# Designing a minibinder against citrate lyase holo-[acyl-carrier protein] synthase

An arginine stands on a helix of this Pseudomonadota enzyme, with hydrophobic side chains on one side and more arginines on the other. A 77-residue helical minibinder is modelled against that surface. Nothing here was tested at the bench: all structures and all effects on binding are computed.

Target sequence: MKTKEVSLEEILAARDSRVERQQAALARWRLPLVSLTLVMPGPLKDSDTARFLLDEAIAEVDALCRDRGWVVRSFEAIRQPTGPEALYAVDTDAQTLKRALTGLEEQHALGRLWDMDVIDPVEGSLSRRSLGLESRRCLVCDEPGHACARSRAHPLPELMAAIKERVDGYRHRRAA

Starting binder: QITADDILADLEEDDDYEYWRNEFRAFERDPNITAEEIFDFAEAFLDAIEGLPPSRRRRILPKLRRFVARMERRAAR

A model of the two together, with the target as the first chain:
């Protein structure tokens, strides 16, 4: 598998494509979407680790929808040099969906590496703050992720090592 | 040359203006900013403006491109 660092221009183009996919899905289904991306710092966005992380997130979202009886009307997985993504259209209430996905992000061993955005056809993106939920936590320390990023407390090599350690630990426990 | 204030001119108070004002100005004035940090900063800002109306994003994005390019040239010196 080829992995390469991406440019800011490639990130911008990928973000434009993501918005286009979201708009098309909203227009077609008129249901809340789950836009699944990774918390992956730096320009190396696609890797065996990133693909594993997204695949595990997909498995967890699928299981959640199955357990709750939520019909998934549409699903698309996107493999690209700017990192893997997924997009769902889910036949349930957007706030209920966001609360459940935030629970996955908070409780799963890999959850801090997932960004499970819920996009409502009327209200747009739902934030944790709008639902009274706590901010996402830093990968390395227990501080809120926003405050940690503001201070530049962790250089990229430290962040990448923390990601690898978390993923390797999870894979080891799962294989046991 | 494009400055932090040129980008900030397109933000409104409810866009976390004070936060981004402090961040952009500190970033612009820090002589030790690396290319990696420039990438991370730009990506964080892109996340923050994702929800803004398309017309405002169209005004901001070209300015951000130029600002990033200036910072990258400075870091390469």
């Amino acid at each position: 598998m080829k992995t390469k660092e991406v440019s800011l221009e490639e990130i911008l183009a990928a973000r434009d494509s993501r918005v286009e996919r979201q708009q098309a899905a909203l227009a077609r289904w008129r249901l809340p979407l789950v836009s699944l991306t990774l918390v992956m710092p730096g320009p190396l966005k696609d890797s065996d680790t990133a693909r594993f992380l997204l695949d595990e997130a997909i498995a967890e979202v699928d299981a959640l929808c199955r357990d709750r009886g939520w019909v998934v009307r549409s699903f698309e997985a996107i493999r690209q040099p700017t990192g893997p993504e997924a997009l769902y259209a889910v036949d349930t209430d957007a706030q209920t969906l966001k609360r459940a996905l935030t629970g996955l992000e908070e409780q799963h061993a890999l959850g801090r590496l997932w960004d499970m955005d819920v996009i409502d056809p009327v209200e747009g993106s739902l934030s944790r703050r709008s639902l009274g939920l706590e901010s996402r936590r830093c990968l390395v320390c227990d501080e809120p992720g926003h405050a940690c990023a503001r201070s530049r407390a962790h250089p990229l090599p430290e962040l990448m090592a923390a990601i690898k350690e978390r993923v390797d630990g999870y894979r080891h426990r799962r294989a046991a | 040359q494009i400055t932090a204030d040129d980008i900030l001119a397109d933000l409104e108070e409810d866009d976390d203006y004070e936060y981004w004002r402090n961040e952009f100005r500190a970033f612009e004035r820090d002589p030790n900013i690396t290319a990696e940090e420039i990438f991370d900063f730009a990506e964080a800002f892109l996340d923050a403006i994702e929800g803004l109306p398309p017309s405002r994003r169209r005004r901001i994005l070209p300015k951000l491109r130029r600002f990033v390019a200036r910072m990258e040239r400075r870091a390469a010196r």

That arginine is the target's R15. Residues belong to the binder unless assigned to the target, and each round modifies the best design so far.

## Helix 3 and its neighbours

Round 1 tries D40→F/E43→L. D40 hydrogen-bonds to the backbone of target G42, and E43 forms salt bridges with target R15 and K45. Predicted affinity falls, and no reliable pose emerges. Hydrophobic side chains cannot make those polar bonds, a likely cause.

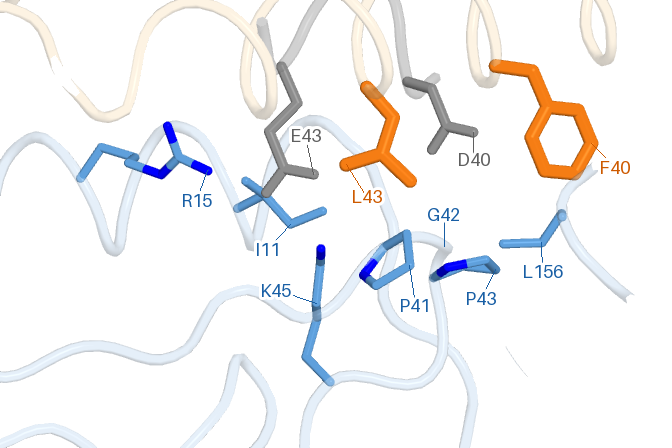
D40→F and E43→L near target R15, G42 and K45, with old side chains gray, new ones orange and target residues blue. In every panel, a dashed line is a polar contact in that particular model; the text goes by what most predictions agree on, which may be fewer bonds.

Round 2 makes F39→Y/L46→D. F39 lies against target I11, G42, P43 and K45, and L46 against target L12 and R15. Computed binding drops sharply, leaving the binder's placement uncertain. Adding a hydroxyl and a charge to greasy contacts probably costs too much lost hydration.

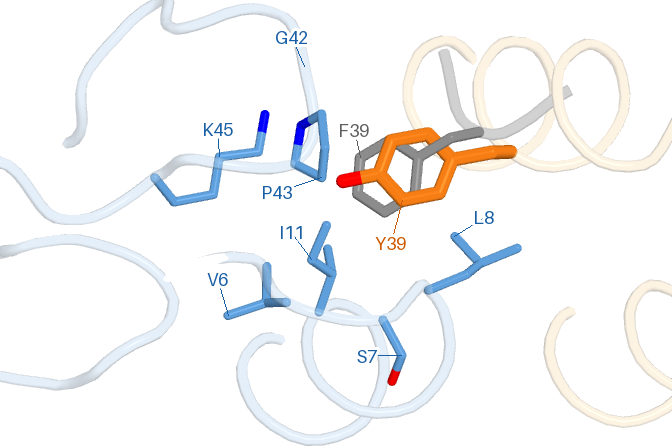
F39→Y beside target I11, G42 and P43.

In round 3, E37→D/L46→E alters the acid paired with target R152 and the same leucine. The design ranks far lower, with no dependable pose. Despite the nearby arginine, position 46 seems unsuited to an acid, though shortening E37 may contribute.

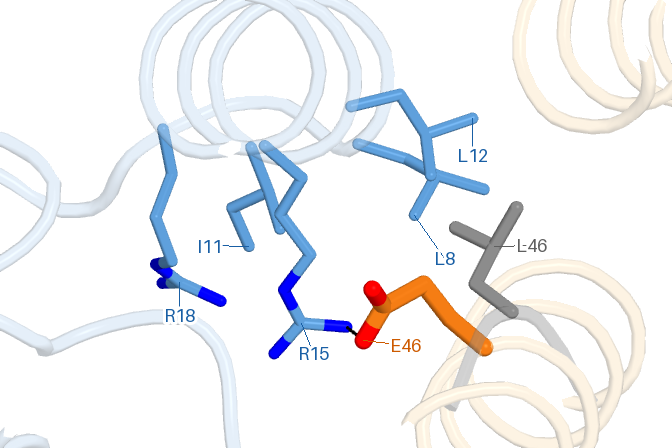
L46→E near target L12 and R15.

Round 4 tests Y19→F/E36→R. Y19, on helix 2, rests on target H146 and R150, and E36 on target L156. Predicted affinity holds steady. F19 keeps the ring's contacts, while R36 retains target L156, reaches target P43 and pairs with target E5. The loss of D40's hydrogen bond may offset these gains.

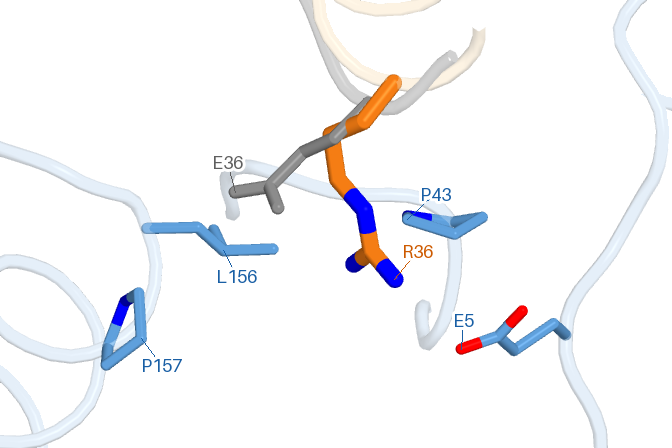
E36→R among target E5, P43 and L156.

Round 5 combines E36→R/R58→A. E36 still rests on target L156, and R58, on helix 4, has no lasting contact. Computed binding goes up greatly, and both substitutions are carried forward. R36 and A58 only graze the target, but the binder shifts: D15 pairs with target R129, and L46's backbone hydrogen-bonds to target R15. Since R36 brought no gain in round 4, removing R58's charge near an arginine-rich surface may be what helps, though it is never tested alone.

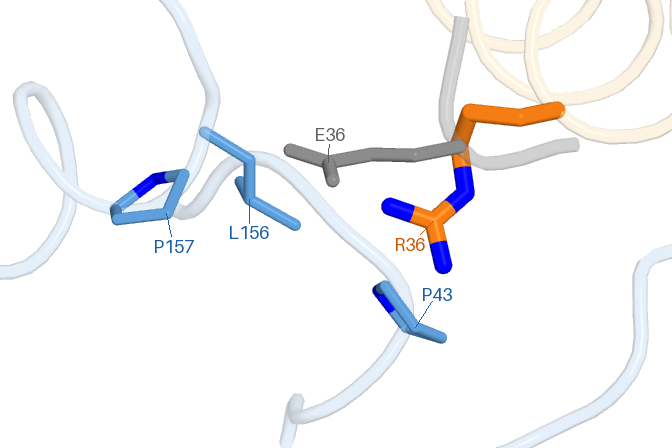
E36→R beside target P43 and L156.

## The rim and the arginine cluster

Round 6 introduces E23→Y/R36→Y/L52→W/L64→F. E23 brushes target R150, R36 target P43 and L156, and L52 target S125, while L64 sits on target L12. The set is expected to hurt badly. Only Y36 settles against the target, and the pose moves, losing the bonds gained in round 5. The added bulk may not fit.

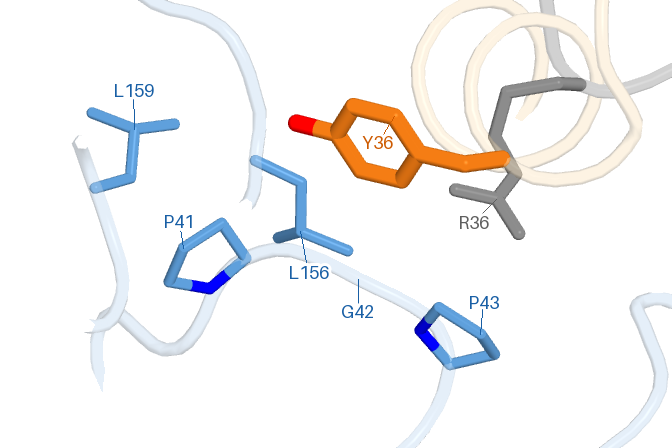
R36→Y near target P43 and L156.

Round 7, Y19→L/L64→I, changes the residues resting on target R150 and L12, respectively. The ranking hardly moves. L19 still covers the arginine, suggesting that a ring is unnecessary, and I64's lighter touch on the leucine carries no evident cost.

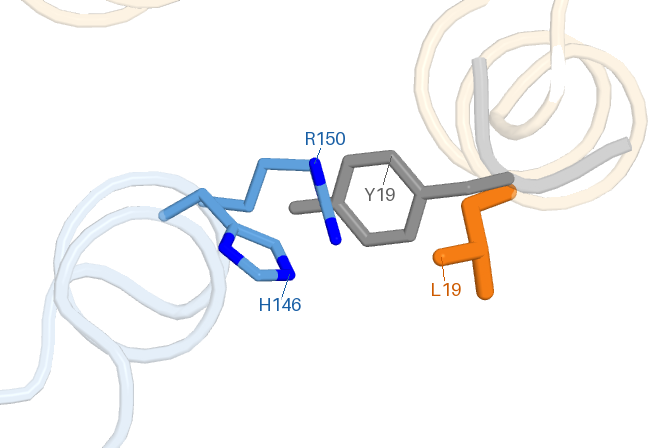
Y19→L beside target H146 and R150.

Round 8 makes D47→E/E50→N. D47 pairs with target R15, and E50 with target R15 and R18, though it lies close to acidic target D117. Predicted affinity falls. E47 loses its salt bridge and approaches target D115, a like charge, while N50 hydrogen-bonds to target R18 and D115. Neutral bonds apparently cannot replace the charge pairs.

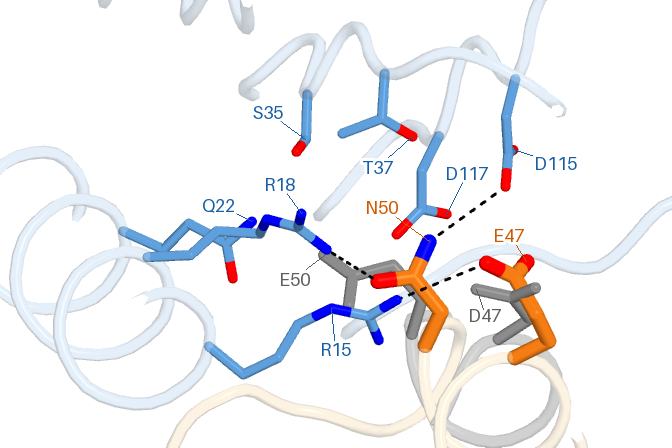
D47→E and E50→N near target R15, R18, D115 and D117.

## The centre of the interface

Round 9 tries E37→K/L46→V. E37 pairs with target R152, and L46 contacts target L12 and R15. Computed binding goes down steeply. V46 keeps those neighbours, but K37 finds no partner, and the binder shifts, separating D15 from target R129. Either the charge reversal or the shorter, branched valine could be responsible.

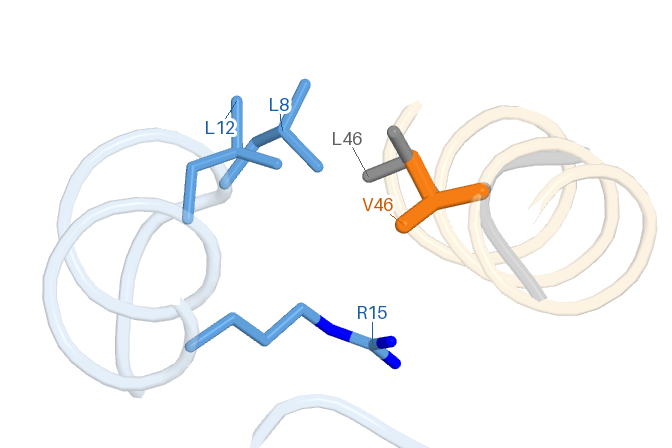
L46→V near target L12 and R15, with the old binder laid onto the new pose.

In round 10, I38→V/F39→L, the isoleucine grazes target L8, while the phenylalanine covers target L8, I11, G42 and P43. This design ranks much lower. V38 loses contact, L39 no longer reaches target G42, and the pose moves. Leucine probably fills this space less well than a broad ring.

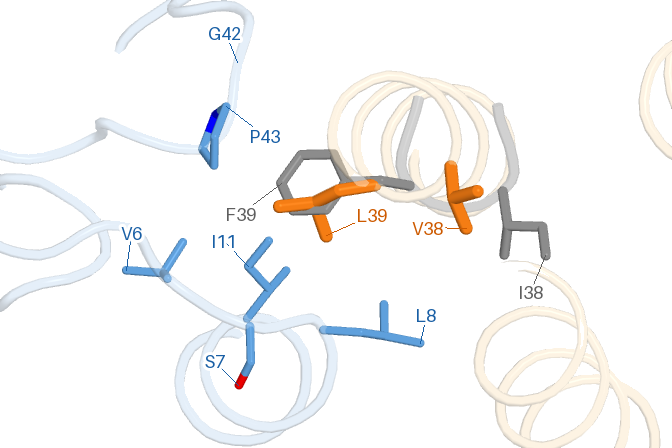
I38→V and F39→L near target L8, I11, G42 and P43.

Round 11 tests I38→K/R57→Q. I38 has its slight contact with target L8, and R57 lies on target V19 and hydrogen-bonds to target Q22. Predicted affinity is essentially unchanged. K38 still grazes the leucine, and Q57 keeps the packing without the hydrogen bond. Such tolerance at 38 points toward F39→L as round 10's problem.

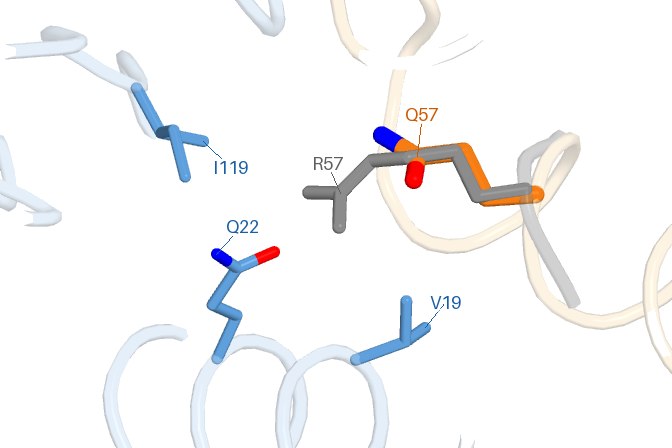
R57→Q beside target V19 and Q22.

## The polar flank

Round 12 makes Y19→K/D47→E, at residues that contact target R150 and R15, respectively. Computed binding goes down a long way. K19 scarcely reaches the arginine, which may repel it, and E47 again fails to form a salt bridge. Aspartate's shorter reach seems to suit position 47.

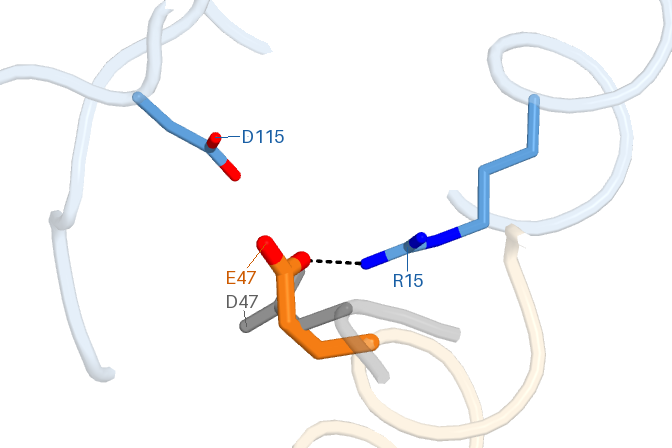
D47→E near target R15 and D115.

Round 13 brings Y19→E/G51→V/S55→D/F67→Y. Y19 rests on target R150, G51's backbone hydrogen-bonds to target S125, S55 skims target Q23, and F67 has no stable contact. Predicted affinity falls sharply. Those contacts all persist, so they do not explain the result.

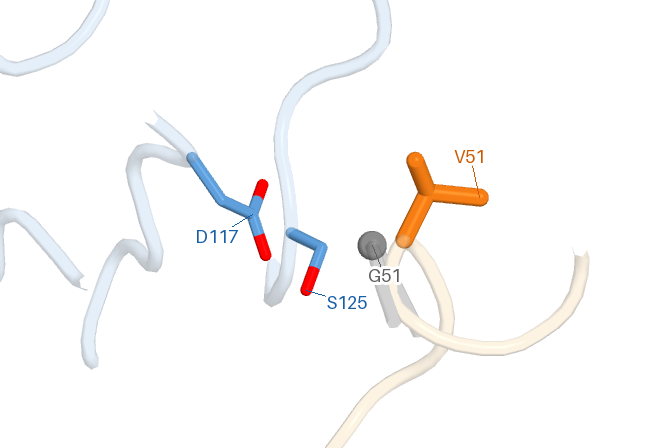
G51→V near target D117 and S125.

## The target's first helix and the surrounding surface

Round 14 tries Q1→P/E43→D/A48→D/V68→L. Q1 and A48 make no steady contact, E43 pairs with target K45, and V68 touches target L8. The design ranks higher, and all four substitutions are kept. D43 retains the salt bridge and adds a hydrogen bond to the backbone of target G42, while L68 spans target L8 and L12. F39 and L46 also extend their contacts, though P1 and D48 make none. A closer fit is plausible, but no single substitution can be credited.

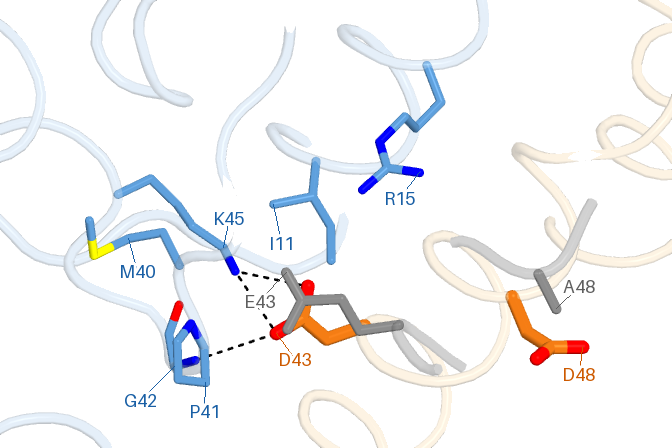
E43→D and A48→D, with target R15, G42 and K45.

In round 15, Y19→F/N22→S, the tyrosine lies on target R150 and the asparagine has no regular partner. Computed binding stays level. F19 packs as before and S22 remains free, so the tyrosine's hydroxyl again looks dispensable.

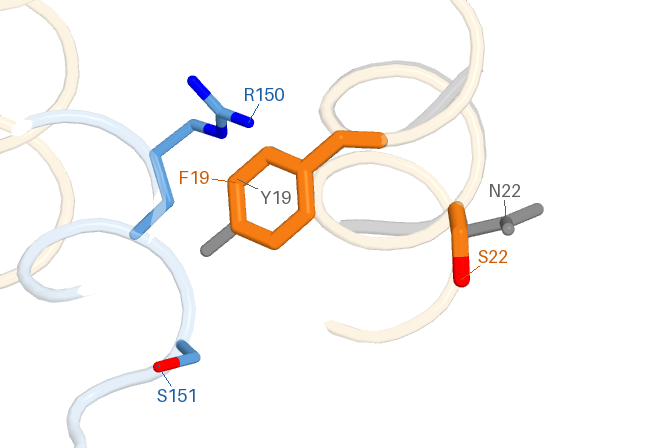
Y19→F and N22→S near target R150 and S151.

Round 16 makes F39→L/R57→T/L61→F/L68→S. F39 now covers target V6, S7, L8, I11, G42 and P43. R57 contacts target V19 and Q22, L61 target R15 and D16, and L68 target L8 and L12. The combination is expected to hurt severely. T57 disengages, L39 loses target V6 and S7, F61 loses target D16, and S68 loses target L12. Thinner packing throughout is the likely reason.

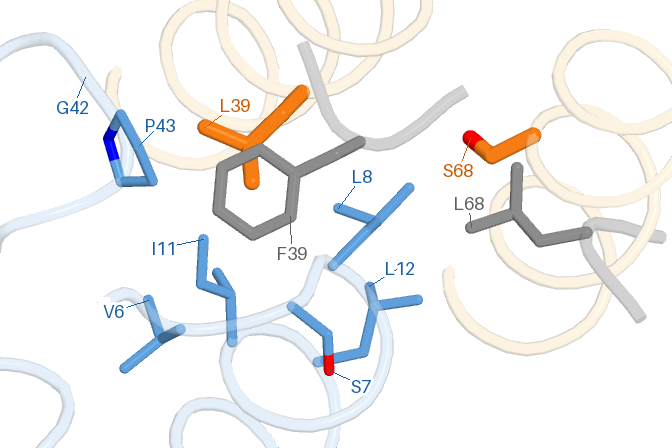
F39→L and L68→S around target V6, L8, I11 and L12.

Round 17 tests A58→L/E72→D. A58 lightly touches target V19 and Q23, and E72 rests on target L8. The ranking is about the same. L58 packs more fully, but D72 draws back, and the bonds from D15 and D43 to target R129 and G42 disappear. Gains and losses may cancel.

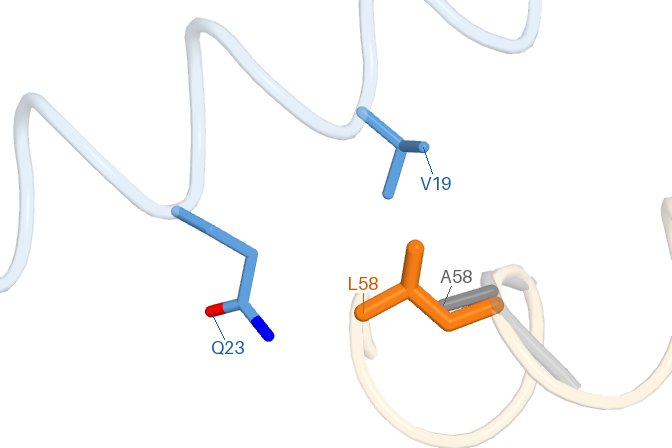
A58→L beside target V19 and Q23.

## The whole interface

The best design overall comes from round 14 and carries Q1→P/E36→R/E43→D/A48→D/R58→A/V68→L. It ranks far higher than the start, and its interface is predicted with confidence.

Final binder: PITADDILADLEEDDDYEYWRNEFRAFERDPNITAREIFDFADAFLDDIEGLPPSRRARILPKLRRFLARMERRAAR

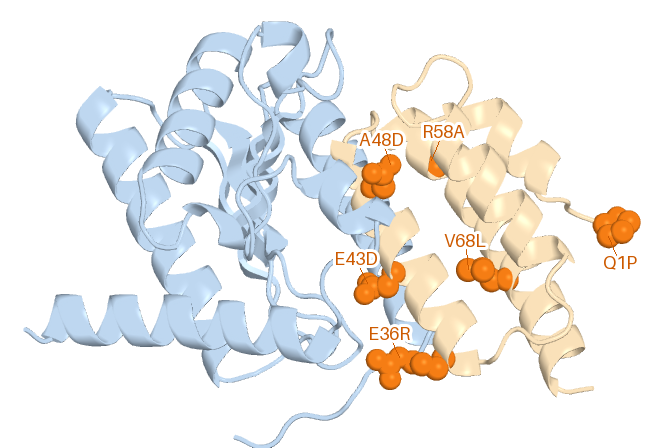
The final complex, with the target pale blue, the binder pale orange and side chains that differ from the start as orange spheres.

The predictions favor a hydrophobic centre: phenylalanine at 39 between target L8, I11 and P43, with leucines at 46 and 68 covering the patch around target L12. Around it they favor acids facing the target's basic residues: D43 by target K45, D47 by target R15, E50 by target R15 and R18, and D15 by target R129. Position 19 accepts tyrosine, phenylalanine or leucine against target R150, and 58 does well with an uncharged side chain.

Because substitutions came in groups, the cautions are inferences. The predictions argue against shrinking F39, shortening or charging L46, lengthening D47, putting a charge at 19, replacing the acids at 40 and 43 with hydrophobic residues, and crowding the rim with aromatic rings.